# Mutating a nanobody against an acylphosphatase

The target is an acylphosphatase from Candidatus Micrarchaeota, or possibly one domain of it. The site comprises a β-strand, the loop following it and a neighbouring helix.

Target sequence: MVFAIHIQVFGAVQGVFFRANTQAMASKLNLVGWVTNKKDGSVEILAEGSRSSLEKLLEWCYHGPENAHVKELEFAWVEPKNNSKEFSVIR

Starting nanobody sequence: QVKLEESGGGSVQAGGSLRLSCAASGHTLSNYTMGWFRQVPGKEREGVARINSISGSIWYADSVRDRFTISQDNAKNTVYLQMNSLKLEDTAIYYCTLLWIRPRGGKLNIRVWGQGTQVTVSS

Backbone model:
Amino acid sequence: MVFAIHIQVFGAVQGVFFRANTQAMASKLNLVGWVTNKKDGSVEILAEGSRSSLEKLLEWCYHGPENAHVKELEFAWVEPKNNSKEFSVIR
Amino acid sequence: QVKLEESGGGSVQAGGSLRLSCAASGHTLSNYTMGWFRQVPGKEREGVARINSISGSIWYADSVRDRFTISQDNAKNTVYLQMNSLKLEDTAIYYCTLLWIRPRGGKLNIRVWGQGTQVTVSS
């Protein structure tokens, strides 16, 4: 069964390899979707896959990579689009 | 992980009433705020009402004060929004939200959003 989650991460989260580490984690967890930097300084993630793998990705986002400082996090469970084959860094 | 389930939206004629519900599952924490924001397409979300789980403190937007009532059933982790005397301008998507305050020792606030429910008020 496929689930989807939308995550937005706020803090000192750009320029610390957040996107690259998210892609690596998501691929290891067999998730598809994307991660991108937003103009407001946040990182936005859409991921699809098993519920257990998505929860692991969400929990990792609480801290992010070593040099990140996550101050706030927003998330929502959303409907899967089922139109991705891999997990990509966008823009 | 926290999940929000919203219900109670729909269509109603002006002057009518609707009651929204939002149940939170997947948590046992005691310090959070629950409530609603609403969004008209093409505009930013605006706060409608919220209630703090511990103090019971309530806030309302001026546009809904005296027409909407927020309440909670802490045994069910559920909040309710009674919307009376509905107006055309109350038409929007209503999003339940939960703000979980510093769940891991004061470093991180987590906000959870529901999927949204449509409220449509017609003349």

Numbering runs sequentially along each chain, without an antibody scheme. The binder's CDR3 loop and framework W113 form backbone hydrogen bonds with the target strand at L73 and F75, while binder Q1 meets the helix at E55, L58, E59 and Y62.

All structures and outcomes here are computed predictions, plausible but untested by experiment. Each nanobody mutant is made from and compared with the working design, the best one so far.

## 1. R104M+I110F

Q: Binder R104 has no steady target contact, while I110 rests against target Y62 and F75. What does R104M+I110F do in CDR3?

A: The mutant is predicted to bind far more weakly, with no reliable pose. Phenylalanine may fit poorly beside the two target rings, though neither mutation is isolated.

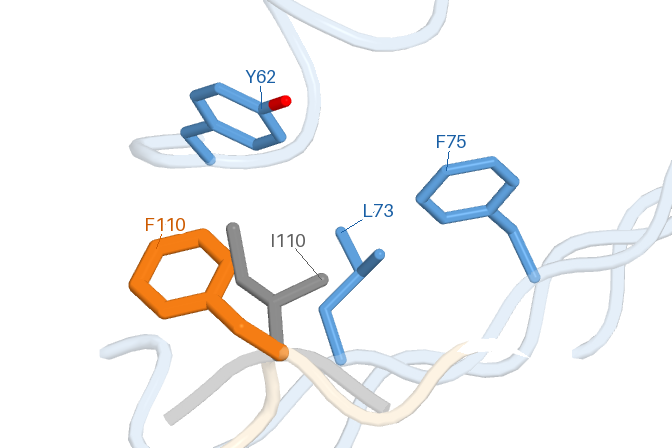
I110F overlaid on the earlier pose near target Y62, L73 and F75, with the old side chain gray, the new one orange and target residues blue. Each close-up shows one of several predicted models, with close polar atoms joined by dashes; the discussion ignores those that don't recur across predictions.

## 2. R111I

Q: Binder R111 pairs its backbone with target L73 and F75 and lies against E74. How does R111I fare?

A: It is predicted to bind much more weakly and cannot be placed confidently. Losing a long, positive side chain beside acidic E74 is a plausible cause.

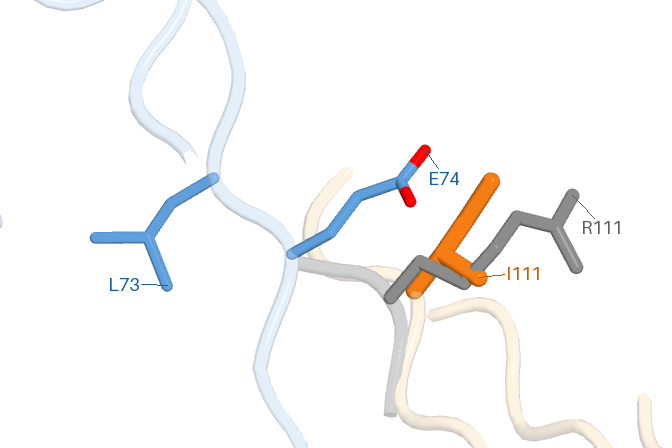
R111I overlaid on the earlier pose near target L73 and E74.

## 3. L108K+I110D

Q: Binder L108 touches target Y62, V70, K71 and E72, and I110 touches Y62 and F75. What follows from L108K+I110D?

A: The nanobody is predicted to bind far more weakly, and its placement becomes uncertain. Charged groups probably suit this partly hydrophobic patch poorly, since burying them means stripping away water.

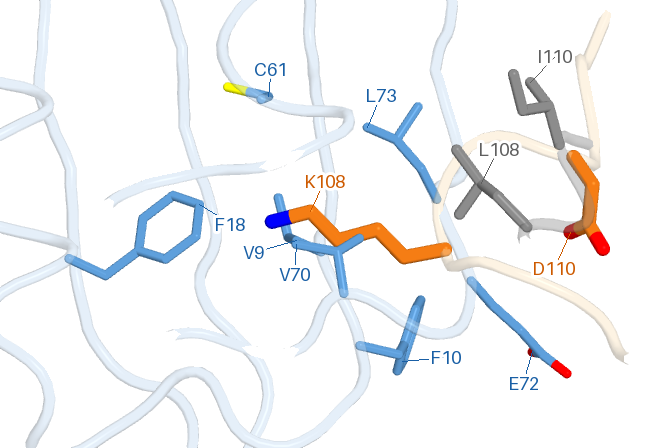
L108K+I110D overlaid on the earlier pose, with target residues including V70, E72 and L73.

## 4. K107N+L108V

Q: Binder K107 grazes target K71, while L108 spans Y62 and V70 to E72. What about K107N+L108V?

A: This pair is predicted to bind more weakly. N107 still grazes K71, but V108 reaches only V70 and E72, suggesting that valine is too short to bridge strand and helix.

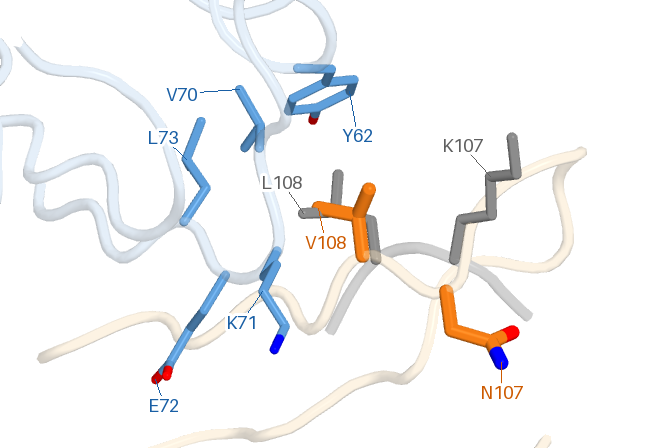
K107N+L108V beside target Y62 and V70 to L73.

## 5. R104K+K107N

Q: Binder R104 lacks a lasting partner, and K107 only brushes target K71. What happens with R104K+K107N?

A: The mutant is predicted to bind more tightly and becomes the working design, carrying both mutations forward. K104 still has no steady partner and N107 still brushes K71, so these contacts do not explain the gain. Neither mutation can be credited alone.

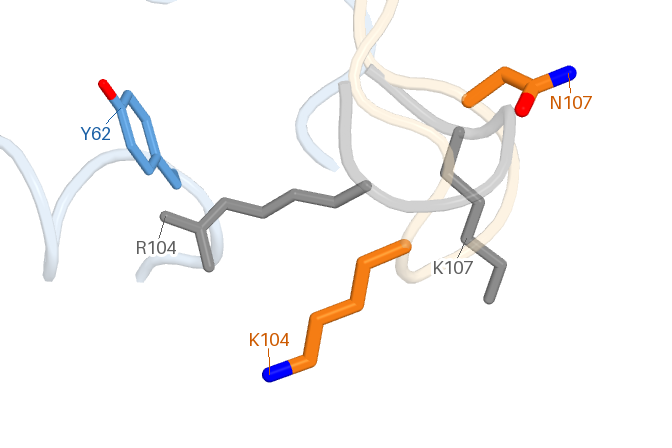
R104K+K107N shown with target Y62.

## 6. R111I

Q: Binder R111 still contacts target L73, E74 and F75. How does R111I behave in the new working design?

A: Again it is predicted to bind far more weakly, without a dependable pose. The mutations at 104 and 107 apparently cannot make up for the lost arginine.

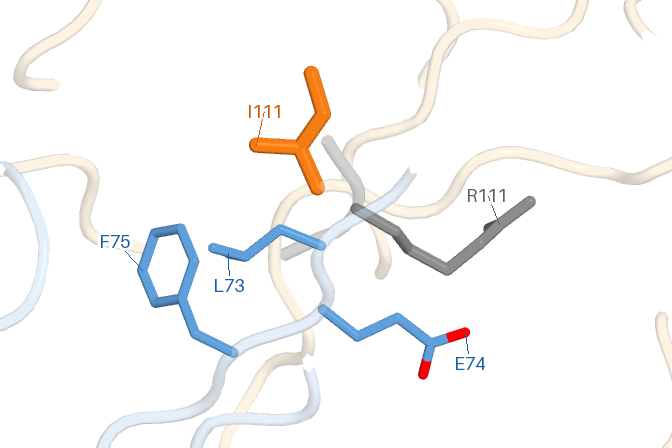
R111I overlaid on the earlier pose near target L73, E74 and F75.

## 7. I110M

Q: Binder I110 sits against target Y62 and F75. What is the effect of I110M?

A: With methionine, the binder is predicted to bind much more weakly, and its contacts are uncertain. Hydrophobicity alone seems insufficient here, and isoleucine's compact, branched shape probably matters.

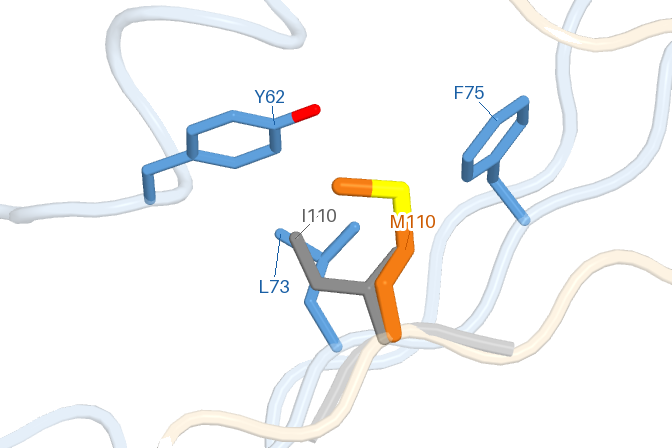
I110M beside target Y62, L73 and F75.

## 8. L108P+R111I

Q: Binder L108 contacts target Y62 and V70 to E72, and R111 runs along L73 to F75. How does L108P+R111I compare?

A: It is predicted to bind far more weakly, with no convincing pose. Proline may distort the loop, but R111I alone already causes a large loss.

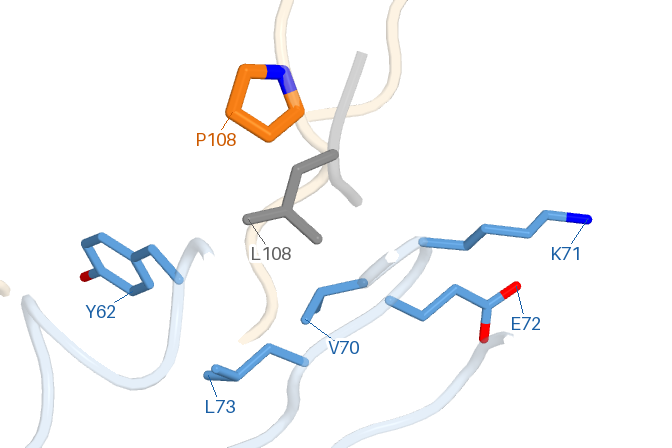
L108P overlaid on the earlier pose near target Y62 and V70 to L73.

## 9. L108R

Q: Binder L108 lies against target Y62, V70, K71 and E72. What does L108R bring?

A: The arginine mutant is predicted to bind much more weakly and has no trustworthy placement. Despite the nearby acidic E72, this spot seems to prefer a nonpolar side chain of leucine's size.

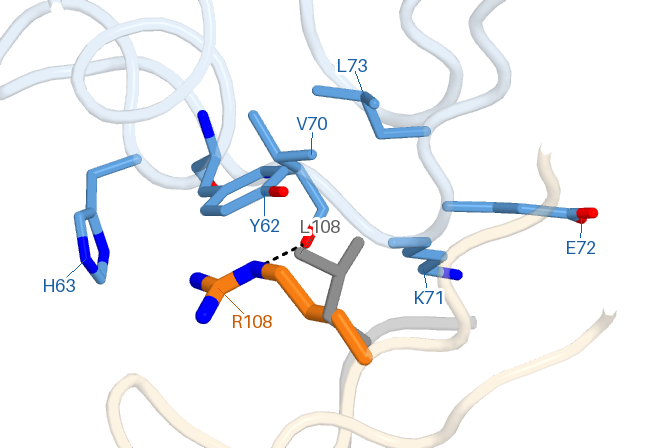
L108R beside target Y62, H63 and V70 to L73.

## 10. L108V+N109L

Q: Binder L108 covers target Y62 and V70 to E72, while N109 touches E72 and pairs its backbone with K71 and L73. What comes of L108V+N109L?

A: This combination is predicted to bind far more weakly, leaving the pose unresolved. Valine may shorten the reach at 108, and leucine at 109 may suit charged E72 poorly, but their shares are unknown.

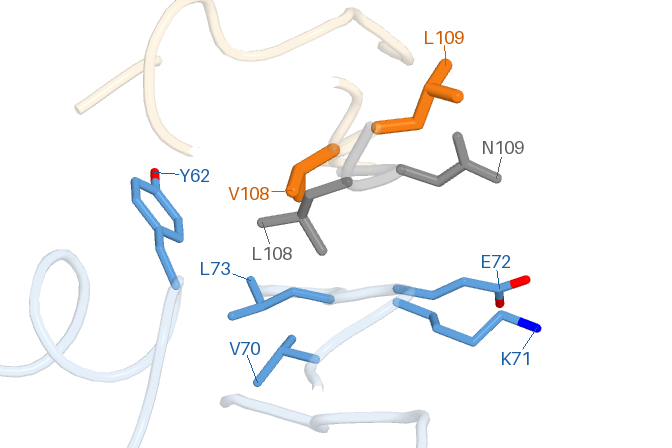
L108V+N109L overlaid on the earlier pose near target Y62 and V70 to L73.

## 11. R102K+L108T

Q: In the working design, CDR3 residues R102 and L108 both touch target Y62, and L108 also meets V70 to E72. How does R102K+L108T do?

A: It is predicted to bind much more weakly, and no reliable pose emerges. Either shorter side chain could loosen the packing around Y62.

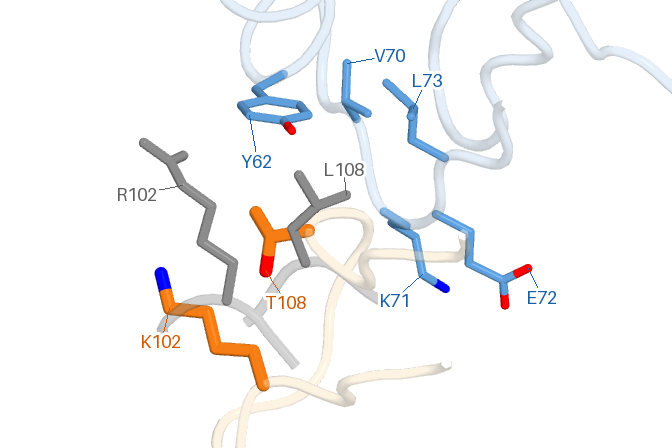
R102K+L108T overlaid on the earlier pose near target Y62 and V70 to L73.

## 12. I110Y

Q: Binder I110 contacts the aromatic target residues Y62 and F75. What if I110Y adds another ring?

A: The result is predicted to bind far more weakly, with its position in doubt. Tyrosine's bulk probably disrupts a fit that depends on isoleucine's shape.

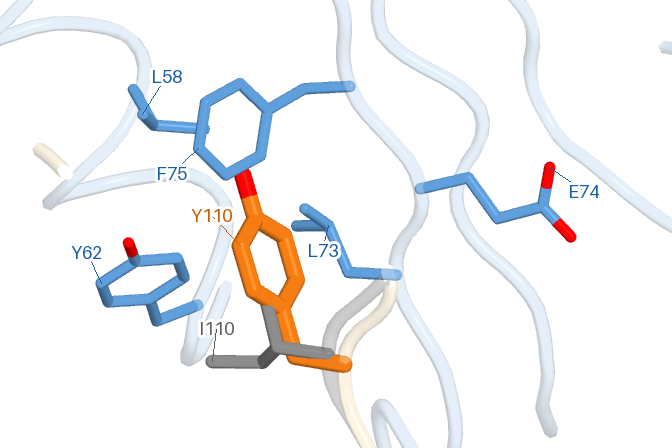
I110Y overlaid on the earlier pose near target L58, Y62 and L73 to F75.

## 13. I110H+R111K

Q: Binder I110 meets target Y62 and F75, and R111 lines L73 to F75. Where does I110H+R111K lead?

A: The mutant is predicted to bind much more weakly and lacks a credible pose. Lysine keeps the positive charge, so histidine at the sensitive position 110 is the likelier cause, though the two are not separated.

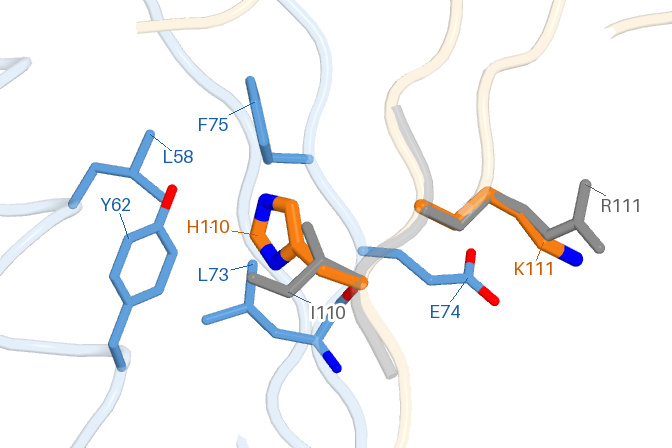
I110H+R111K overlaid on the earlier pose near target L58, Y62 and L73 to F75.

## 14. L108Y+V112I

Q: Binder L108 touches target Y62 and V70 to E72, while V112, at the end of CDR3, rests on F75. What does L108Y+V112I change?

A: This version is predicted to bind more weakly. Y108 trades target E72 for H63, I112 keeps F75, and binder R102 loses Y62. The larger ring may shift the loop, though a cost from V112I remains possible.

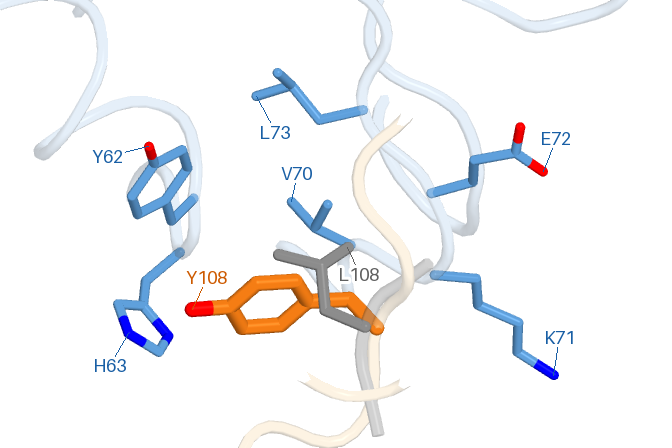
L108Y beside target Y62, H63 and V70 to L73.

## 15. L108F

Q: Binder L108 bridges target Y62 and V70 to E72. How does L108F perform?

A: With phenylalanine, the nanobody is predicted to bind more weakly. F108 keeps the same partners, and framework Q115 gains a hydrogen bond to the backbone of target W77. However, binder R102 loses Y62 and binder N109 loses its backbone bond to K71, suggesting that the extra bulk displaces its neighbours.

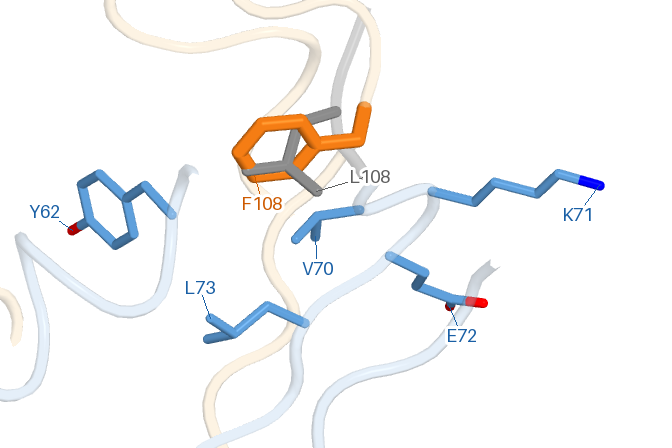
L108F beside target Y62 and V70 to L73.

## 16. R111D

Q: Binder R111 leans on target E74 between backbone bonds to L73 and F75. What does reversing its charge with R111D do?

A: The mutant is predicted to bind far more weakly, with no dependable placement. Aspartate removes the long, positive side chain and probably repels E74 as well.

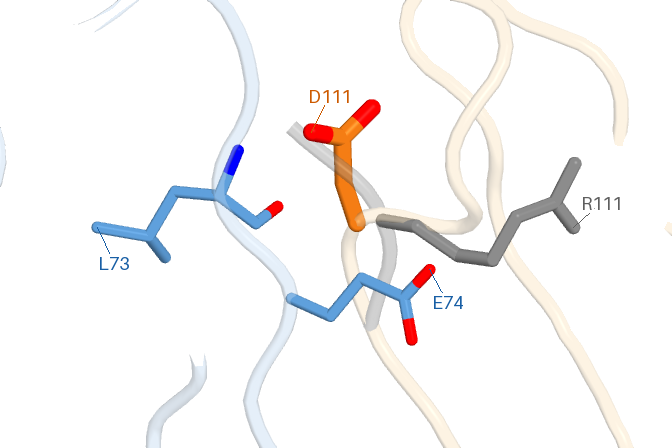
R111D overlaid on the earlier pose near target L73 and E74.

## 17. N109K

Q: Binder N109 touches target E72 between backbone bonds to K71 and L73. What does adding a charge with N109K do?

A: This mutant is predicted to bind more tightly and becomes the working design. K109 keeps those contacts and adds a salt bridge to E72, while binder W100 gains contact with target F75. The charge pair likely reinforces the backbone pairing.

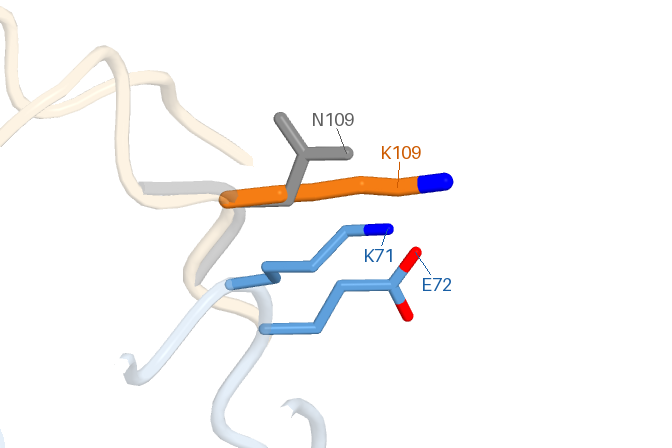
N109K beside target K71 and E72.

## The final design and what the target wants

The best design carries R104K+K107N+N109K. It has a confidently modelled interface and is predicted to bind far more tightly than the start.

Final sequence: QVKLEESGGGSVQAGGSLRLSCAASGHTLSNYTMGWFRQVPGKEREGVARINSISGSIWYADSVRDRFTISQDNAKNTVYLQMNSLKLEDTAIYYCTLLWIRPKGGNLKIRVWGQGTQVTVSS

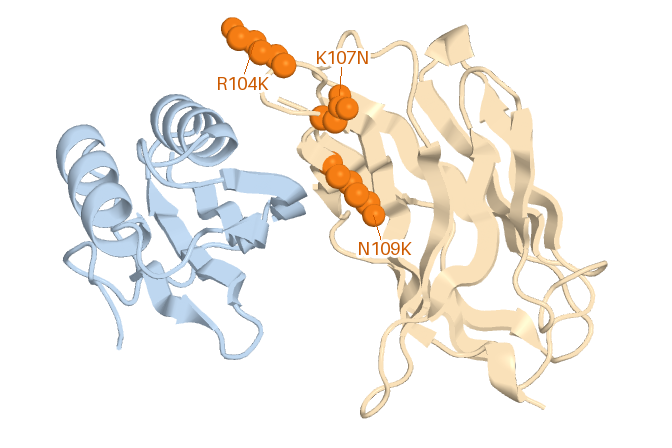
The final complex, with the target pale blue, the binder pale orange and the side chains of R104K+K107N+N109K as orange spheres.

The predictions favor a binder whose residues 109, 111 and 113 pair their backbones with the target strand at K71, L73 and F75. Along this stretch, charged and nonpolar side chains alternate. Positive K109 and R111 meet target E72 and E74, while L108, I110 and V112 cover the surface formed by target Y62, V70 and F75. Binder Q1, W100 and R102 add surrounding contacts, and K104 with N107 is favored as a pair for unclear reasons.

Shape appears to matter as much as hydrophobicity, since every mutant replacing L108 or I110 is predicted to bind more weakly. The predictions therefore favor keeping both, avoiding shorter, aromatic or charged substitutes there, and avoiding isoleucine or aspartate at 111.